The starting design is a nanobody of 124 residues, modeled against a largely helical surface of a ribbon-helix-helix domain-containing protein from Planctomycetaceae. All structures and binding effects here are computed estimates, with no experiment behind them.

Target sequence: MPQNTLNQYRDDNTREIDLADGSKRSVRMTPLLWEKLEFLQIVEGVTTAELATYALEEMTLQDVTFDRAFRGVVAHLANRWT

Starting nanobody: QVQLQESGGGLVQTGGSLRLSCKASGRTSSIRSMAWSRQAPGKQREFVASILWSDGKTYYSGSVKGRFTVSRDNAKETVYLQMNDLKPEDSAVYYCAAESGSGSASPRGYIVYWGRGTQVTVSS

Backbone model:
């Protein structure tokens, strides 16, 4: 591989999302959950910033990490449609 | 609260067409999208098609893409599902759904409401 390609080795399950304050945050989810996120963005017109806001609330309510809260928000919201 | 009323189901031969309607009533001002799902006996409910309220963008499951068209009435909280080239595997109860906000930022504040369903039966 060319030595000037530094980010090609990241896990397919970890991607950056945009937050409401304009910053970014890395989140680890399965490919299935990433598909559910895309589904929500299309069907509901939600942004990752809106979903992250929900996850921050769920962190506090459930006393869990952001990644666990975000995965839960995505799964819960997507599953309401099936 | 949002109430949904489906209509237009029935019996049709393979290759035929039907048009389903769904009217939303009640507290409809915060609807974000409306959708169709279906459930055949012994199967899980599956997503069929949706339409986003803000810009009219549509999305279809792979099993119906190219045969079904979701649309909305410009003046009302009504959506349609035009079903063409129907196949026996399309036989199901078709449910209308609407996603509406309650003003809360919490995920618990966005509720998906479901109609009672309308039966579509496609005969061989």
């Amino acid at each position: 591989m060319p030595q000037n390609t530094l980010n090609q080795y990241r896990d397919d399950n970890t991607r950056e999302i945009d937050l409401a304050d304009g910053s970014k945050r890395s989140v680890r989810m399965t490919p299935l959950l990433w598909e559910k996120l895309e589904f929500l963005q299309i069907v509901e017109g939600v942004t990752t910033a809106e979903l992250a806001t929900y996850a921050l609330e769920e962190m506090t309510l459930q006393d869990v990490t952001f990644d666990r809260a975000f995965r839960g928000v995505v799964a819960h919201l997507a599953n309401r449609w099936t | 609260q949002v109430q949904l009323q489906e209509s237009g189901g029935g019996l049709v031969q393979t290759g035929g067409s039907l048009r389903l309607s769904c009217k939303a009533s009640g507290r409809t001002s915060s609807i974000r999208s409306m959708a169709w799902s279906r459930q055949a006996p012994g199967k899980q409910r599956e997503f069929v098609a949706s339409i986003l309220w803000s810009d009219g963008k549509t999305y279809y499951s792979g099993s119906v893409k190219g045969r079904f068209t979701v649309s909305r009435d410009n003046a009302k909280e009504t959506v349609y599902l035009q079903m063409n080239d129907l196949k026996p595997e399309d036989s199901a109860v078709y449910y209308c759904a609407a996603e509406s906000g309650s003003g809360s930022a919490s995920p618990r504040g966005y509720i998906v409401y479901w109609g009672r369903g309308t039966q579509v039966t496609v005969s061989s």

Numbering runs sequentially along each chain, without an antibody scheme. In the binder's CDR1, R32 forms a salt bridge with target E50, and S33 hydrogen-bonds to the backbone of target V43. Framework F47 and CDR2 cover target F39 and the stretch from I42 to G45. CDR3 reaches target Y54, E58, L77 and R80, while binder A35, A97, E99, V112 and W114 surround target W81.

Each variant carries substitutions in the binder and is compared with the reference, the best design so far.

Is V112L predicted to make the binder less sticky toward the target?

Result: No, stickier, and this variant becomes the reference. Like valine, leucine at this CDR3 position lies against target R80 and W81. Its longer hydrocarbon side chain may fit the tryptophan ring and arginine stalk more snugly. Elsewhere, binder Y59 gains target V43, while binder A97 loses target W81 and binder P107 loses target L77.

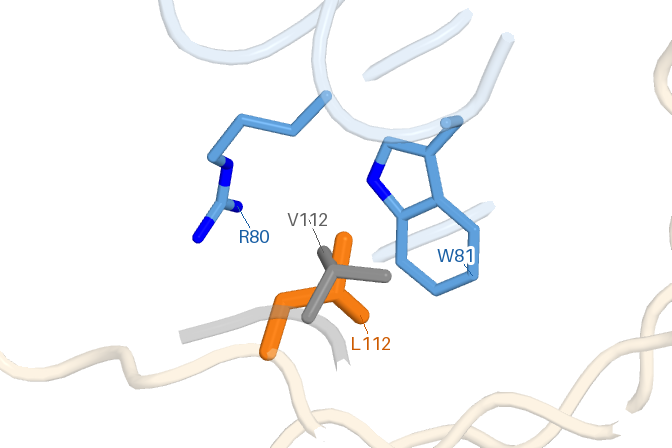
V112L beside target R80 and W81, with the old side chain gray, the new one orange and target residues blue. Here and below, any dashes link polar atoms that lie close in one sampled model; the discussion ignores those that don't recur across predictions.

Does P107D hurt predicted binding?

Result: Yes, it hurts, so the reference stands. The CDR3 proline rests against target E57, whereas aspartate finds no lasting partner. A negative charge near target E57 and E58 is probably unwelcome, and a new backbone hydrogen bond from binder R108 to target Y54 does not compensate.

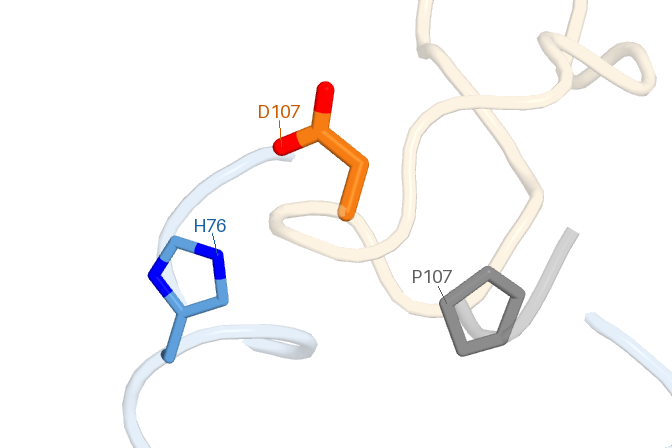
P107D near target H76, with the old binder laid onto the new pose.

Is the variant with S104G, P107Y and Y110R a predicted improvement or a regression?

Result: A large improvement, and all three CDR3 substitutions carry forward. Where proline touched target E57, tyrosine spreads across target Y54, E58, V73, H76 and L77. Arginine at 110 keeps the old tyrosine's contacts with target V46 and L77, and adds packing on Y54, a salt bridge to E44 and a backbone hydrogen bond to R80, despite that residue's like charge. Position 104 goes from no stable contact to grazing target Y54.

Binder S37 loses a hydrogen bond to target W81, and binder Y59 loses target F39 and V43. The broad ring and new charge pair plausibly outweigh these losses, but their shares cannot be separated.

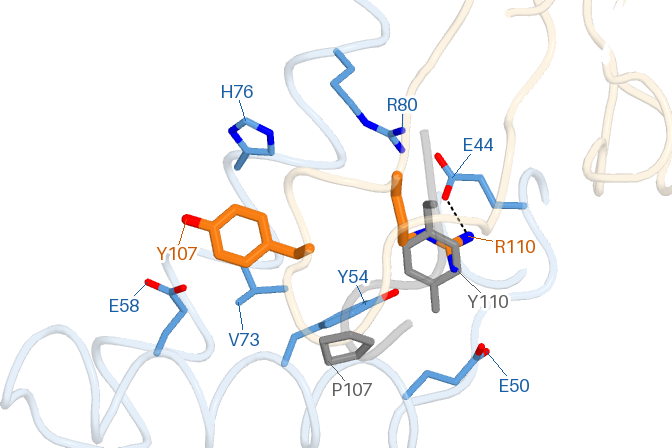
Y110R and P107Y among target E44, E50, Y54, E58, V73, H76 and R80.

Does S50F leave the binder less sticky in the model?

Result: Yes, much less sticky, and it is dropped. The small CDR2 serine sits against target V43, and phenylalanine also reaches target E44 and W81. However, binder R32 loses its salt bridge, S33 its hydrogen bond and L52 its contact with target E44. The ring seems to wedge neighboring contacts apart.

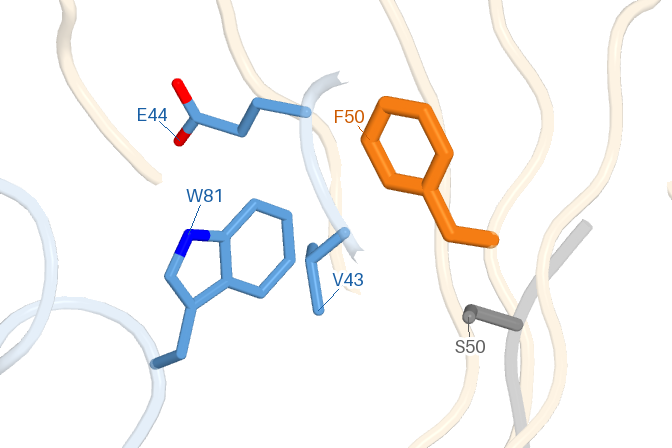
S50F with target V43, E44 and W81.

Are R32K and L112P together expected to hurt binding?

Result: Yes, badly, so neither is kept. The shorter lysine in CDR1 fails to hold arginine's salt bridge to target E50. Proline at 112 still meets target R80 but lets go of W81. Either loss could matter, and new contacts from binder S37, R45 and Y59 do not make up the difference.

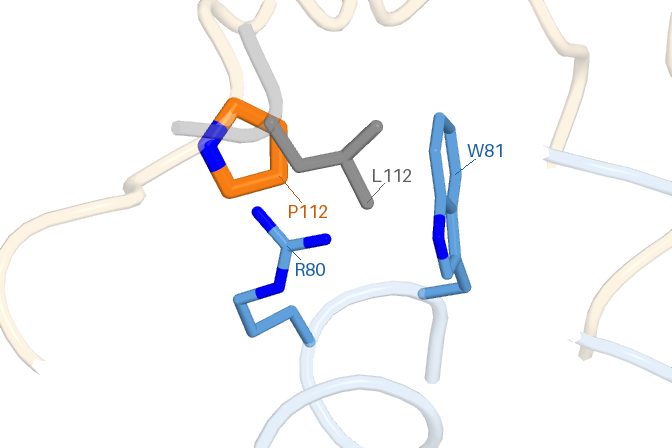
L112P beside target R80 and W81.

In predicted binding, does the variant with E99G and Y107F improve on the reference or regress?

Result: Neither; it is on par, and the reference stays. In CDR3, E99 lies against the like-charged target E44 but forms a salt bridge with target R80. Glycine gives up both and only brushes E44, so the effects may cancel. Phenylalanine at 107 keeps all of tyrosine's partners.

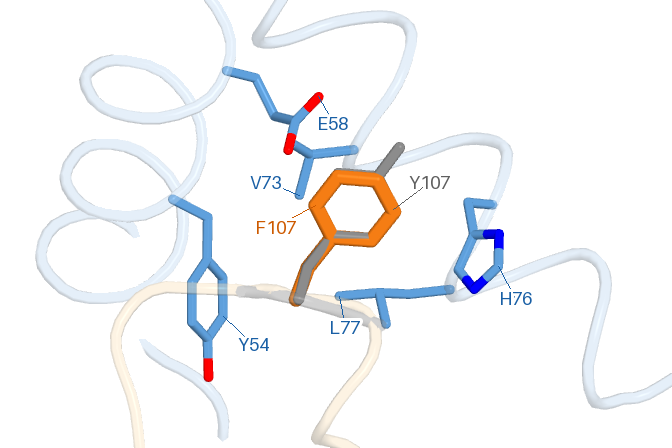
Y107F with target Y54, E58, V73, H76 and L77.

With L52Y, S106G and R110K, is the binder predicted to be less sticky?

Result: Yes, far less, and the variant is set aside. In CDR2, leucine packs against target E44 and G45, while tyrosine hardly reaches E44. Position 106 in CDR3 stays marginal. Lysine at 110 retains the positive charge yet loses the salt bridge to target E44 and the contact with V46. Arginine's reach may be important, though the loss at 52 could also be responsible.

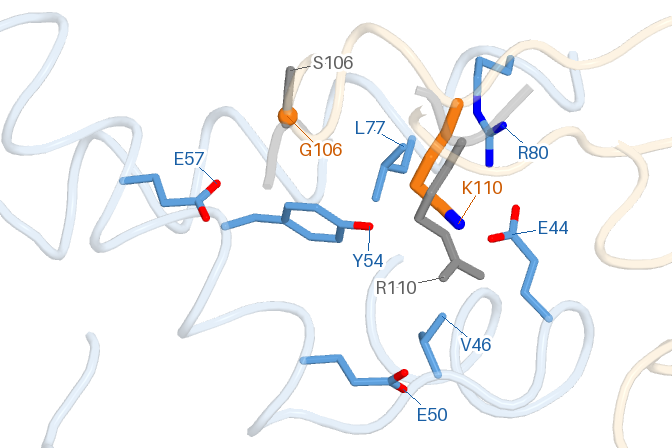
R110K and S106G near target E44, V46, E50, Y54, E57, L77 and R80.

Does R108M hurt modeled binding?

Result: No, binding is essentially unchanged, and arginine stays. In this reference the CDR3 arginine only skims target H76, and methionine settles against it. The extra contact brings no evident gain, suggesting that this position contributes little here.

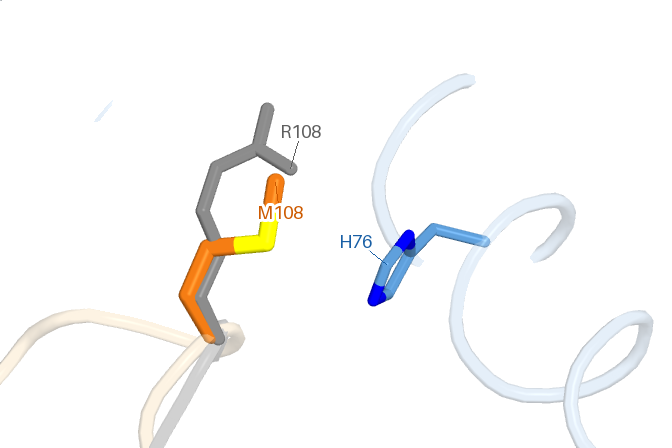
R108M beside target H76.

Do A35W, Y59M and Y107L add up to a predicted improvement or a regression?

Result: A large regression, so the reference holds. Each new residue keeps its predecessor's partners: target W81 for position 35 in CDR1, target I42 for position 59 in CDR2, and the whole patch from target Y54 to L77 for position 107. The contacts do not explain the drop. Crowding by tryptophan or the loss of flat aromatic faces are possible causes.

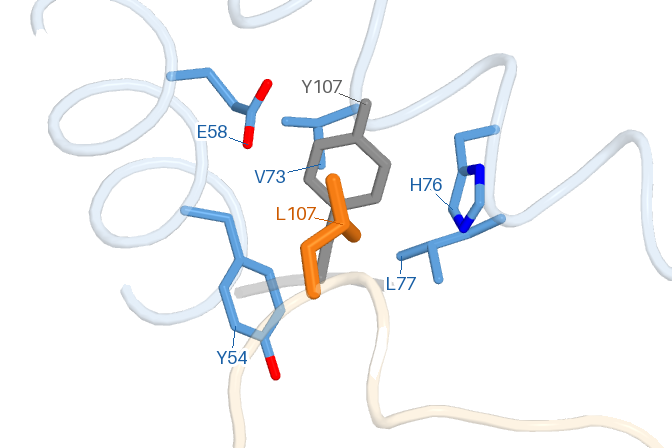
Y107L with target Y54, E58, V73, H76 and L77.

Do R32Y and R110I make the binder less sticky in the prediction?

Result: Yes, by a wide margin, and both are discarded. Tyrosine at 32 finds no stable partner in place of target E50. Isoleucine at 110 still meets target Y54, L77 and the backbone of R80, but loses E44 and V46. Binder S33's hydrogen bond also disappears. Removing both positive charges probably leaves the target's glutamates poorly matched.

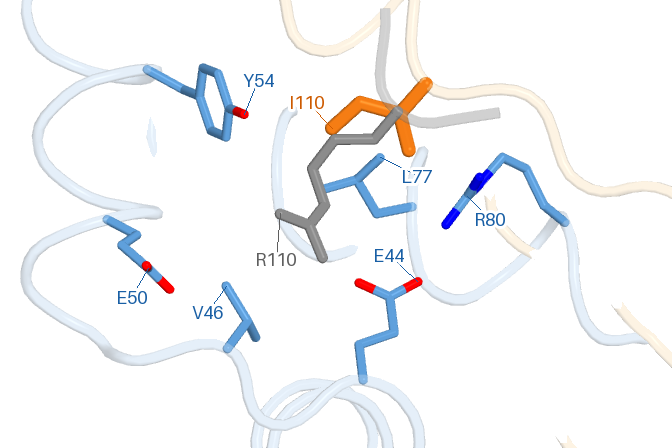
R110I near target E44, V46, E50, Y54, L77 and R80.

Is Y107F on its own predicted to hurt binding?

Result: No, binding stays about level, and tyrosine is retained. Phenylalanine covers the same target residues, Y54, E58, V73, H76 and L77, so the hydroxyl appears dispensable. This also suggests that E99G was roughly neutral in the earlier pairing.

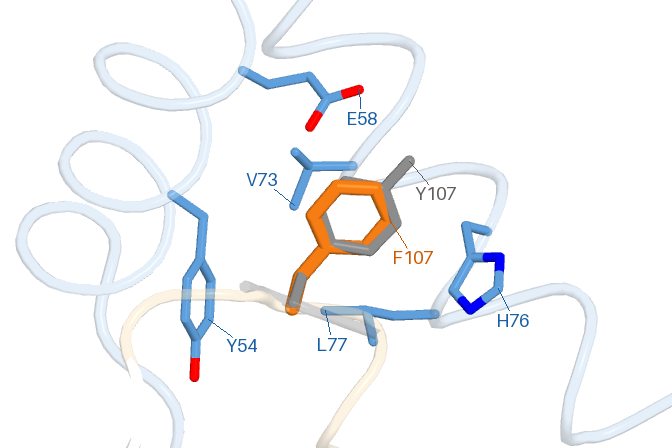
Y107F against target Y54, E58, V73, H76 and L77.

Is the variant with R32M, Y107G and R110Y modeled as an improvement or a regression?

Result: A steep regression, leaving the reference in place. The substitutions remove the arginines that pair with target E50 and E44, along with the ring beside target Y54. The model cannot place this binder reliably, so its new contacts are unknown and no single substitution can be blamed.

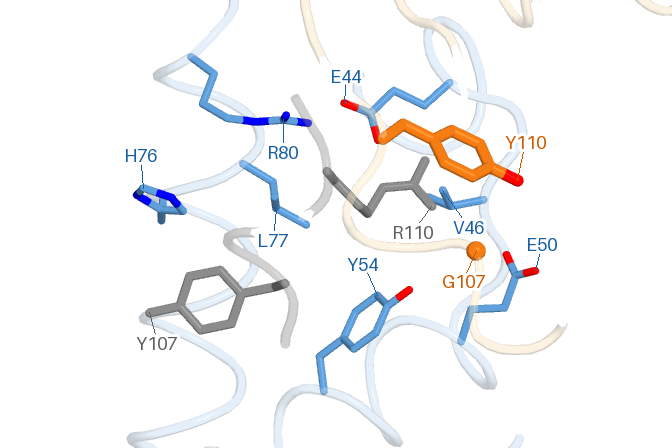
R110Y and Y107G with target E44, V46, E50, Y54, H76, L77 and R80.

With A105P and L112F, should the binder be less sticky, according to the model?

Result: Yes, much less, and neither carries forward. Proline in CDR3 touches target E57 as alanine does, and phenylalanine keeps leucine's partners, target R80 and W81. Binder R45 and Y59 even gain contacts, so the contacts leave the decline unexplained. Proline may strain the loop, or the ring may fit poorly at 112.

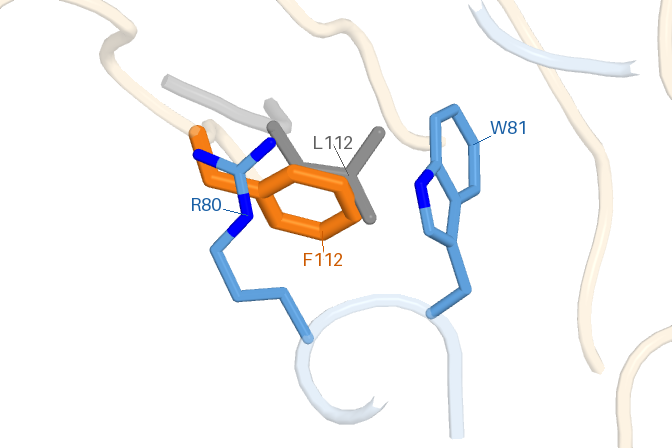
L112F beside target R80 and W81.

Do S50L and R110E hurt predicted binding?

Result: Yes, severely, and the variant is dropped. No dependable binding pose emerges. Leucine adds bulk where serine sat against target V43, and glutamate reverses the charge that paired with target E44. Crowding and repulsion are both plausible, but remain inferences.

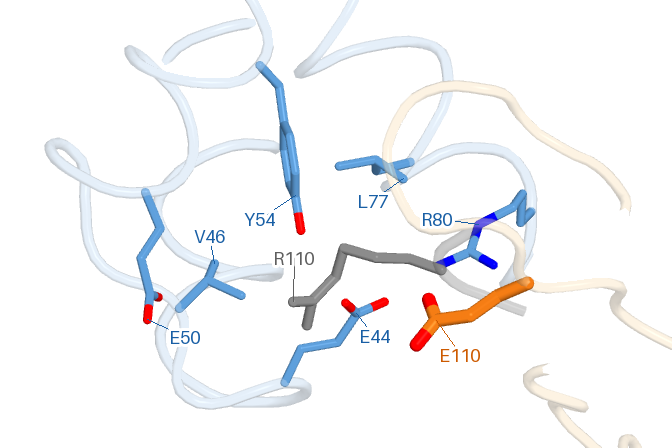
R110E near target E44, V46, E50, Y54, L77 and R80.

Do R32K, A105P and I111V bring a computed improvement or a regression?

Result: A regression, so the reference is unchanged. Lysine again loses the salt bridge to target E50, the most visible change. Proline keeps target E57, and valine at 111 in CDR3, like isoleucine, scarcely meets target R80. The decline is milder than when R32K or A105P accompanied a change at 112, hinting that L112P and L112F carried costs of their own.

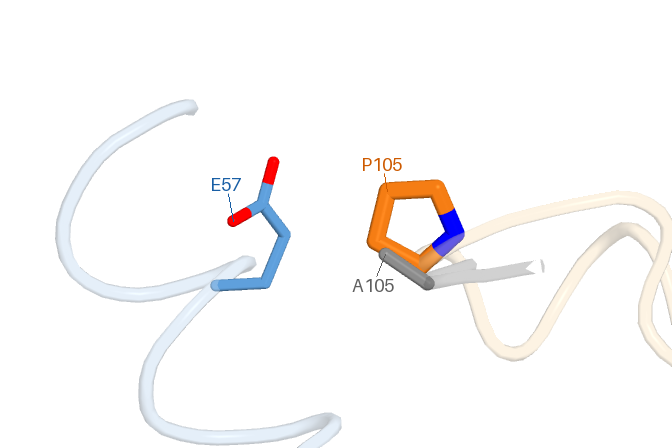
A105P beside target E57.

Are S33R, Y107R and L112K expected to make the binder less sticky?

Result: Yes, far less sticky, and none is kept. Long, positively charged side chains replace the serine bonded to target V43, the ring on target V73 and L77, and the leucine against target R80 and W81. The pose is too uncertain to read new contacts. Charge probably suits these largely nonpolar spots poorly, especially beside R80.

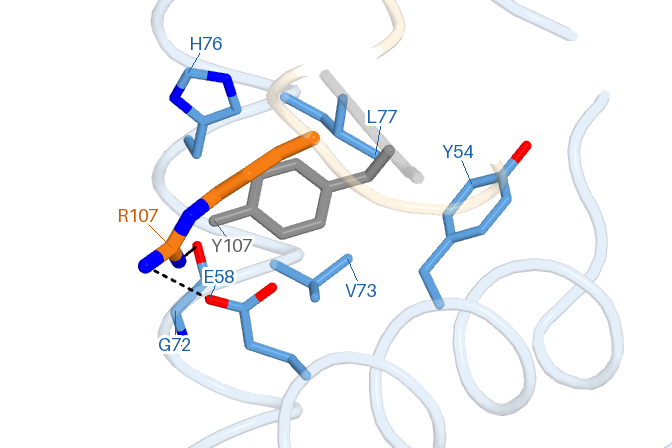
Y107R with target Y54, E58, G72, V73, H76 and L77.

Do E99A and S100A hurt binding in the model?

Result: No, they help, and this variant becomes the reference. Alanine at 99 still packs against target E44 without the clash of negative charges, though it gives up the salt bridge to target R80. Position 100 in CDR3 has no lasting target contact before or after, and binder L52 loses target G45.

Charge removal alone is an incomplete explanation, because glycine at 99 brought no gain. Alanine may preserve packing or loop shape better than glycine, or S100A may help indirectly.

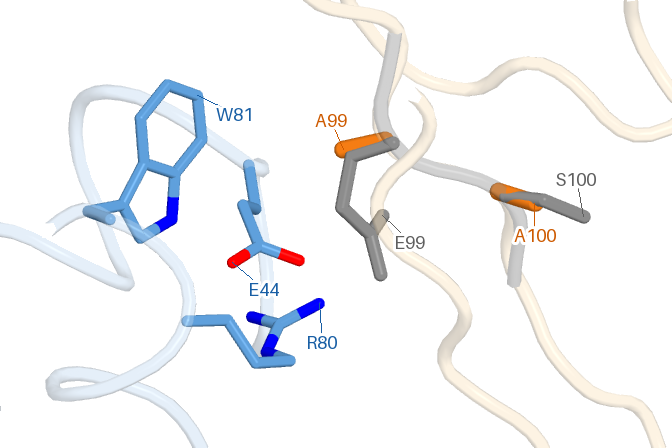
E99A and S100A near target E44, R80 and W81.

This last reference is the best design overall, combining E99A, S100A, S104G, P107Y, Y110R and V112L. Its predicted binding is far better than the starting design's, and its interface is modeled with confidence.

Final nanobody: QVQLQESGGGLVQTGGSLRLSCKASGRTSSIRSMAWSRQAPGKQREFVASILWSDGKTYYSGSVKGRFTVSRDNAKETVYLQMNDLKPEDSAVYYCAAAAGSGGASYRGRILYWGRGTQVTVSS

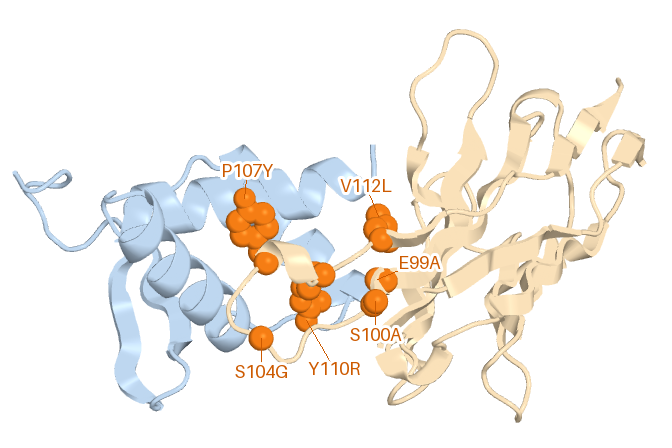
The final complex, with the target pale blue, the binder pale orange and side chains that differ from the start as orange spheres.

For this target, the predictions favor arginines facing the acidic E44 and E50. In the final model, binder R32 pairs with target E50, and binder R110 pairs with both while packing on target V46, Y54 and L77. Lysine does not reproduce these salt bridges, although every replacement of either arginine came with other substitutions.

The predictions also favor an aromatic ring, tyrosine or phenylalanine, at binder position 107 to cover target Y54, E58, V73, H76 and L77. Leucine suits position 112 against target R80 and W81, with binder A35, F47 and W114 also enclosing that tryptophan. Around target I42 to E44, the best design keeps small serines at 33 and 50, L52 and Y59, and uses alanines at 99 and 100. Position 108 appears more tolerant, accepting methionine.

The models argue against bulk at binder position 50, aspartate at 107 and, less certainly, negative charge facing target E44 or proline, phenylalanine or lysine at 112. Extra contacts alone are a poor guide, particularly when they displace the salt bridge and hydrogen bond made by CDR1.